Designing a minibinder against ribosomal protein bL21

The binder covers a patch of beta strands and neighbouring loops, where hydrophobic side chains lie among polar and charged ones. The target is large ribosomal subunit protein bL21 from an Anaerolineales bacterium, possibly a single domain of it. All structures and binding outcomes here are computer predictions, not measurements.

Target sequence: MKFAIVESGGKQYRAVEGTTIDVDRLAHEVGKKFDFERVLLVADGDTVSVGTPTVSVKVSATVVDHIKGPKVLSFKYRPKKRIRVRGGNRAHYTRLKIESIG

Starting design, a helical binder of 90 residues: SRERDEALNRMFKAVILFFAGMPDDMPLSLKFLKRMLELLKQAYRFHKAYLKRLRARGDREGAREAKENIRKAKALVKRAKRRIREVKAQ

Folding the sequences together gives this model.
């Protein structure tokens, strides 16, 4: 079982072969296959390899879709006041399938 | 140097993220748990020292993040130590 920590858009994500992750929106077209520029950690069985700065292991992914997250509703709750819900922001994501680690 | 600090921060954040995402009941070997403890102790020590440097630079946002990572690493160290004791007692 292989895991990796990859960096995208200044954020880190857990990648597991054959699974999907949602990262901040990328400019790649749906169906594009690419390798992550930075891989920070790879775990394979009992072995954990940690980069300083990166691990020289390739992590490949395919763009599955570009999606928006749910609307984020923001308010402060106050006792004895009606709770008011209103529309907010939607984060933009790219859904990736992790094809291979190593 | 600042470049070295930034590289180590990225690396130790990845360590914390990886182990934080593991279920508490995941079966893990003693060898793996010892490696986990080693890495998490290093992450803890790094972020404590890094917090001091960030405060000295006036980097308030970086300092807040380092404090959070200290708390996460400390909790994960405790988890790793507990898991090691459990494996040794089986």
């Amino acid at each position: 079982m292989k895991f990796a920590i990859v960096e995208s858009g200044g954020k880190q994500y857990r990648a597991v072969e054959g699974t999907t992750i949602d990262v901040d929106r990328l400019a790649h077209e749906v169906g594009k296959k690419f390798d992550f520029e930075r891989v920070l950690l790879v775990a394979d069985g009992d072995t954990v390899s940690v980069g300083t700065p990166t691990v020289s292991v390739k992590v490949s992914a395919t763009v599955v879709d570009h999606i928006k997250g749910p609307k984020v509703l923001s308010f402060k709750y106050r006792p004895k006041k009606r709770i008011r819900v209103r529309g907010g922001n939607r984060a933009h994501y790219t859904r990736l399938k992790i094809e291979s680690i190593g | 140097s600042r470049e070295r600090d930034e590289a180590l921060n990225r690396m130790f954040k990845a360590v914390i993220l990886f182990f934080a995402g593991m279920p508490d009941d995941m079966p893990l070997s003693l060898k793996f748990l010892k490696r986990m403890l080693e890495l998490l102790k290093q992450a803890y020590r790094f972020h404590k020292a890094y917090l001091k440097r960030l405060r000295a630079r006036g980097d308030r946002e970086g300092a807040r993040e380092a404090k959070e990572n200290i708390r996460k690493a400390k909790a994960l160290v405790k988890r790793a130590k507990r898991r090691i004791r459990e494996v040794k007692a089986q």

Each candidate makes replacements in the working design, the best binder so far, and is compared with it. Target residues are always marked as such; all others belong to the binder.

1. Q: A14 and V15 lie in helix 1, A14 against target I5 and L40, and V15 against target V50. K31 in helix 2 has no steady contact. Is predicted binding preserved in A14L+V15T+K31D? A: No, it is greatly reduced, and the model finds no reliable bound arrangement. Leucine may crowd the space that alanine fills, while threonine brings a hydroxyl to a hydrophobic contact, but their effects cannot be separated from that of K31D.

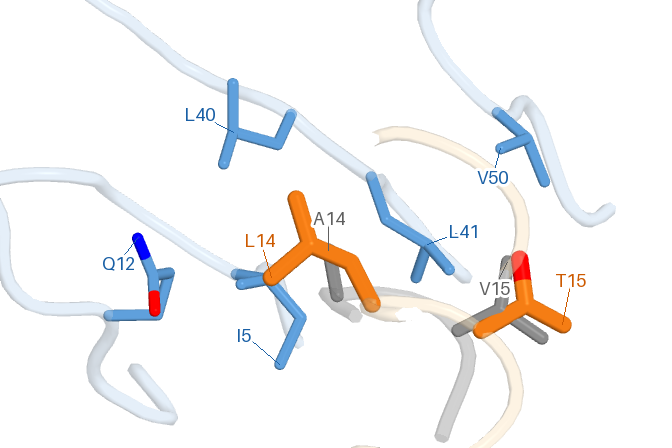
A14L+V15T near target I5, Q12, L40, L41 and V50, with old side chains gray, new ones orange and target residues blue. These views use one predicted model apiece and draw its polar contacts as dashes; the description keeps to bonds found in a majority of the models.

2. Q: In helix 2, F32 rests on target D46 and V48, and L39 on target V50; A14 meets target I5 and L40. Is A14F+F32N+L39V likely to make the binder stickier? A: No, likely far less sticky, with no dependable placement on the target. The candidate adds a ring at position 14 and removes hydrophobic surface from helix 2. Either change could spoil the fit.

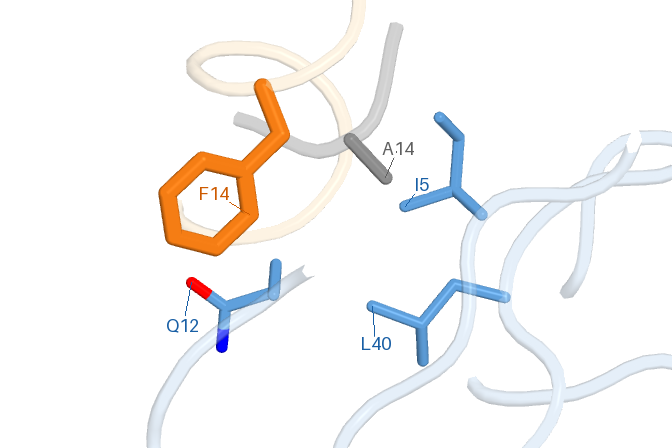
A14F near target I5, Q12 and L40.

3. Q: R35 in helix 2 only grazes target V48. Following R35I, how does predicted binding compare with the working design? A: It is far worse, and the binder's position becomes uncertain. So light a contact does not explain the loss. Arginine's positive charge may suit the area around target D46, or its flexible chain may fit where branched isoleucine cannot.

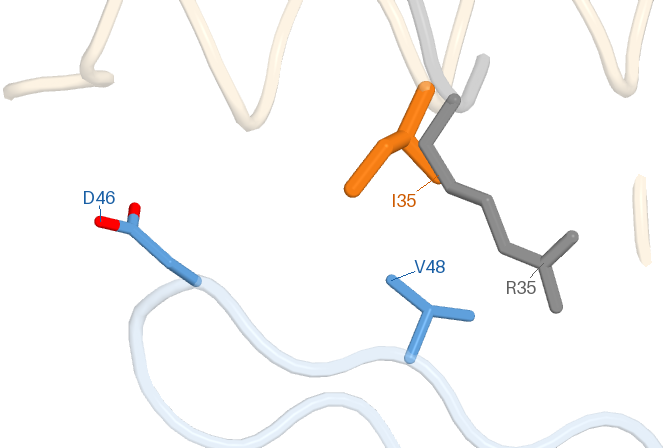
R35I near target D46 and V48.

4. Q: A14 touches target I5 and L40, V15 touches target V50, and R35 brushes target V48. Does A14V+V15A+R35E weaken or strengthen the modelled association? A: It weakens it greatly, leaving no convincing complex. Valine adds bulk at 14, alanine removes packing surface at 15, and glutamate may be repelled by target D46. None can be singled out.

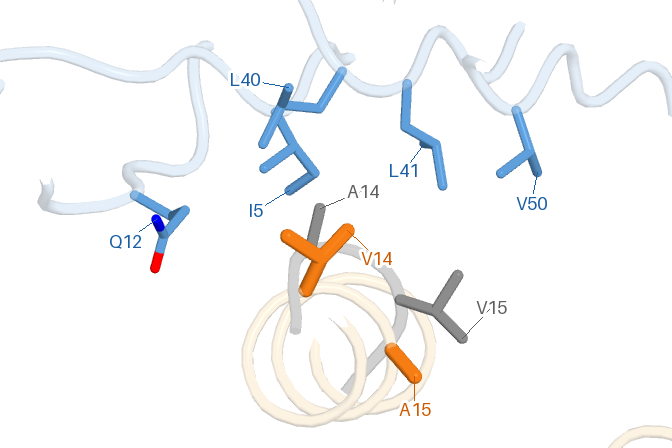
A14V+V15A near target I5, Q12, L40, L41 and V50.

5. Q: K13 in helix 1 lightly touches target Q12, while I16 beside it and E68 in helix 3 have no steady contact. What is the expected affinity change for K13R+I16L+E68R? A: An increase, and this becomes the working design. R13 still only brushes target Q12, and L16 and R68 make no steady contact, so these side chains' contacts do not explain the gain. Arginine and leucine generally favor helices and may steady helix 1. In this design, R10 and A14 also form backbone hydrogen bonds with target Q12.

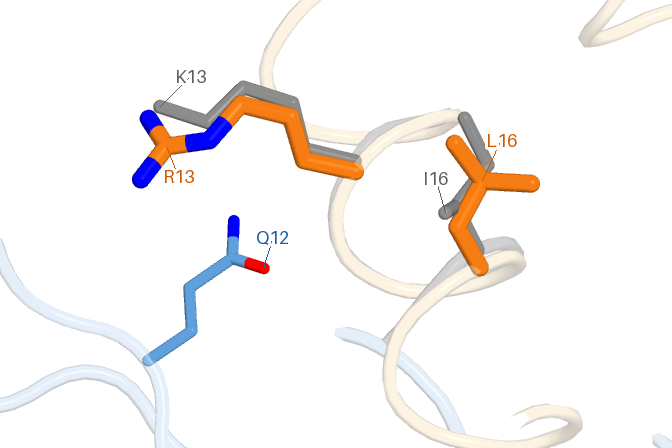
K13R+I16L near target Q12.

6. Q: Along helix 1, R13 grazes target Q12, A14 sits against target I5 and L40, and L17 lies on target I5, Q12 and Y13. Is predicted binding preserved in R13E+A14R+L17F? A: No, it falls sharply, and no trustworthy binding geometry emerges. A long, charged arginine seems poorly suited to the hydrophobic surroundings of position 14, though the ring at 17 or the charge reversal at 13 may also contribute.

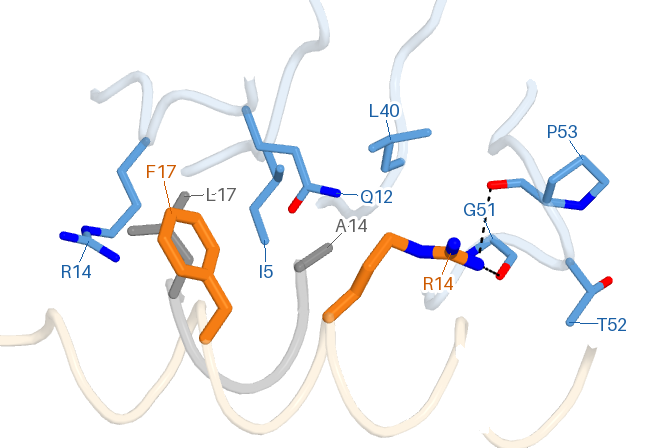
A14R+L17F near target I5, Q12, R14, L40, G51, T52 and P53.

7. Q: F18 in helix 1 covers target F3, I5, L41 and A43, next to A14 on target I5 and L40 and V15 on target V50. Is A14S+V15L+F18L likely to make the binder stickier? A: No, likely much less sticky, and the model cannot place it with confidence. Serine adds polarity while the leucines reshape the hydrophobic face. The result judges the combination, not any one replacement.

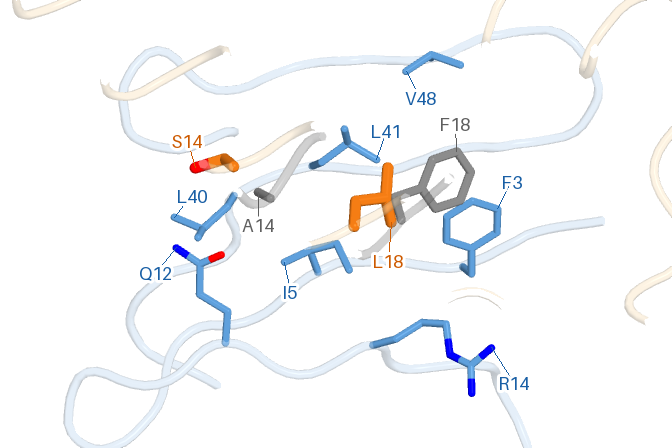
F18L+A14S near target F3, I5, Q12, R14, L40, L41 and V48.

8. Q: R10 in helix 1 has a backbone hydrogen bond with target Q12 and lies near the like charge of target R38. R13 brushes target Q12, and L39 meets target V50. Following R10Q+R13E+L39F, how does predicted binding compare with the working design? A: It is worse. Yet Q10 keeps the backbone bond, adds hydrogen bonds to target E7 and R38, and rests on target L40, while E13 and F39 keep their predecessors' partners. These contacts do not account for the decline. Lost positive charge near target E7 or extra bulk at 39 might.

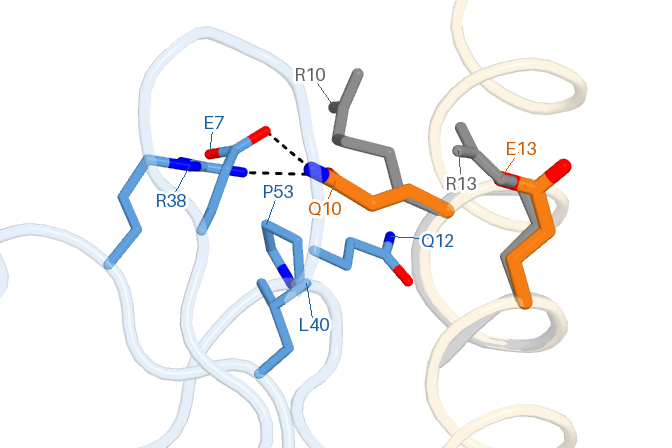
R10Q+R13E near target E7, Q12, R38, L40 and P53.

9. Q: The ring of F32 lies against target D46 and V48. Does F32S weaken or strengthen the modelled association? A: It weakens it greatly, and no well-defined complex remains. This lone replacement shows that position 32 matters. Small, polar serine probably cannot cover target V48 as the ring does.

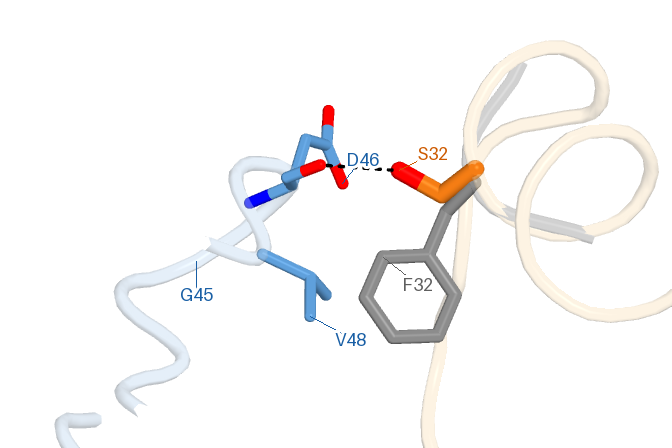
F32S near target G45, D46 and V48.

10. Q: R35 still skims target V48, now in the design carrying K13R+I16L+E68R. What is the expected affinity change for R35I here? A: A large decrease, again without a reliable placement. The same result in both backgrounds suggests that arginine's charge or shape matters more than its slight contact implies.

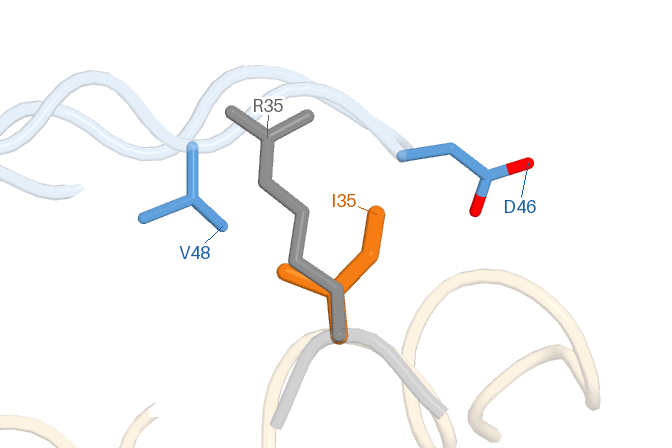
R35I near target D46 and V48.

11. Q: Position 32 again presents phenylalanine to target D46 and V48. Is predicted binding preserved in F32V? A: No, it is reduced, though less severely than with serine, and the bound arrangement is uncertain. Valine keeps some hydrophobic character, but it has less reach and is less favorable in a helix. Hydrophobicity alone seems insufficient here.

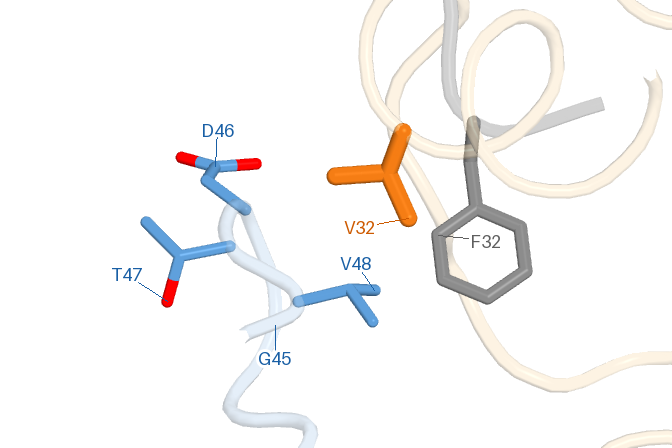
F32V near target G45, D46, T47 and V48.

12. Q: A14 nestles against target I5 and L40 and has a backbone hydrogen bond with target Q12. Is A14D likely to make the binder stickier? A: No, likely far less sticky, with no credible docked structure. Aspartate would press a charge against hydrophobic side chains. Every replacement tried here is larger than alanine and appears in a much poorer candidate, which suggests a tight space, although only aspartate is tested alone.

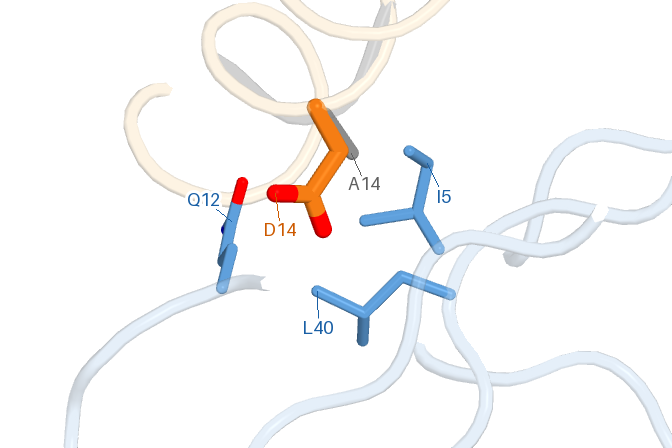
A14D near target I5, Q12 and L40, with the variant laid onto the earlier design's pose.

13. Q: R10 bonds through the backbone to target Q12 and sits near target R38, R13 grazes target Q12, and L39 rests on target V50. Following R10N+R13I+L39I, how does predicted binding compare with the working design? A: It is far worse, and the model settles on no clear interface. All the new residues favor helices less than those they replace. As in candidate 8, both arginines are lost and position 39 changes, so the cause remains open.

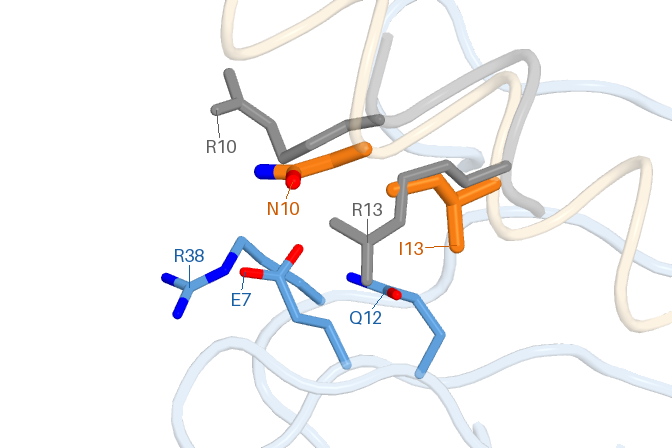
R10N+R13I near target E7, Q12 and R38.

14. Q: F18 spans the hydrophobic patch of target F3, I5, L41 and A43. Does F18L weaken or strengthen the modelled association? A: It strengthens it greatly, and this becomes the working design. L18 keeps the same partners. A14 and V15 now reach target L41 and M22 meets target F3, while V15 leaves target V50. The smaller side chain may let helix 1 settle more snugly onto the strands. Candidate 7 also contains F18L, so its poor result probably comes from A14S, V15L or the way they combine with it.

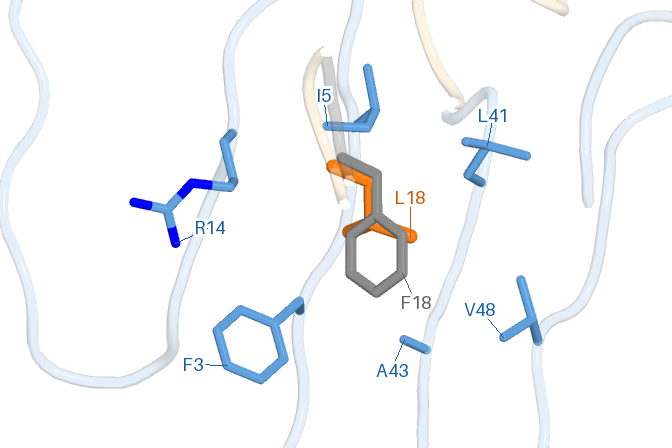
F18L near target F3, I5, R14, L41, A43 and V48.

15. Q: M11 in helix 1 lies on target V50, while A7 in the same helix and V87 in helix 3 have no steady contact. What is the expected affinity change for A7N+M11A+V87K? A: An increase, and this becomes the working design. N7 brushes target P53, A11 lightly touches target V50 and G51, and K87 makes no steady contact. R10 gains a salt bridge with target E7, while A14 loses contact with target L40 and G21 loses a backbone hydrogen bond with target R14. Removing methionine's bulk may let the helix shift, but no replacement can take sole credit.

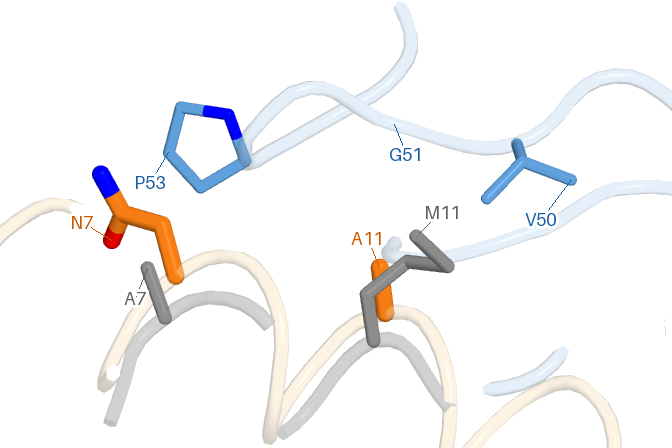
M11A+A7N near target V50, G51 and P53.

16. Q: E3 and R4 at the start of helix 1, and E61 in helix 3, have no steady contact with the target. Is predicted binding preserved in E3Q+R4E+E61A? A: Yes, essentially preserved, and the working design stays as it is. The new side chains also make no steady contact, which probably explains why their altered charges matter little.

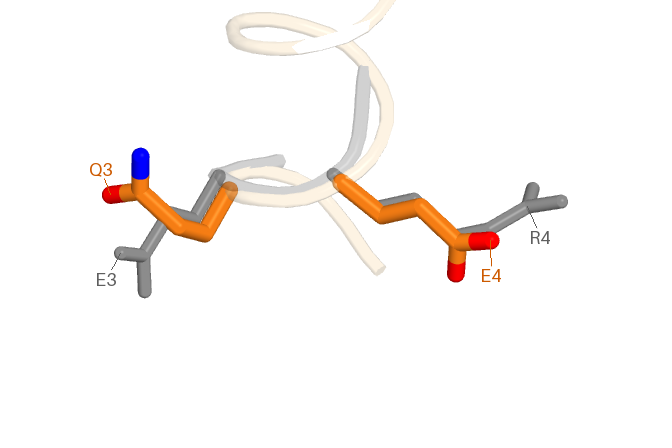
E3Q+R4E, with no target residue close enough to be drawn.

The best design overall is candidate 15, which carries A7N+M11A+K13R+I16L+F18L+E68R+V87K. It is predicted to bind far better than the starting design, and its interface is modelled with confidence.

Final design: SRERDENLNRAFRAVLLLFAGMPDDMPLSLKFLKRMLELLKQAYRFHKAYLKRLRARGDREGAREAKRNIRKAKALVKRAKRRIREKKAQ

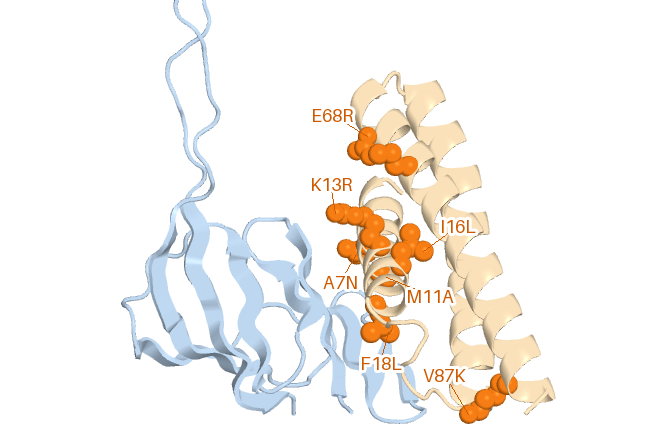
The whole final complex, with the target pale blue, the binder pale orange and side chains that differ from the start as orange spheres.

What does this target want from a binder? The predictions favor a close hydrophobic fit between helix 1 and target F3, I5, L41 and A43. That means a small alanine at 14 and leucine in preference to phenylalanine at 18, flanked by V15 and L17, with M22 and M26 in the following loop covering target F3. At the polar edge, R10 pairs with target E7, and backbone hydrogen bonds link R10 and A14 to target Q12.

Toward target D46, V48 and V50, the predictions favor a large hydrophobic side chain such as phenylalanine at 32 and arginine at 35, supported by L39, the packing of K31 and a hydrogen bond from S29. They argue against charge and probably bulk at 14, smaller side chains at 32, and isoleucine at 35. The preferences at 10, 11, 13, 15, 17 and 39 are less certain, because those positions change only in combination with others.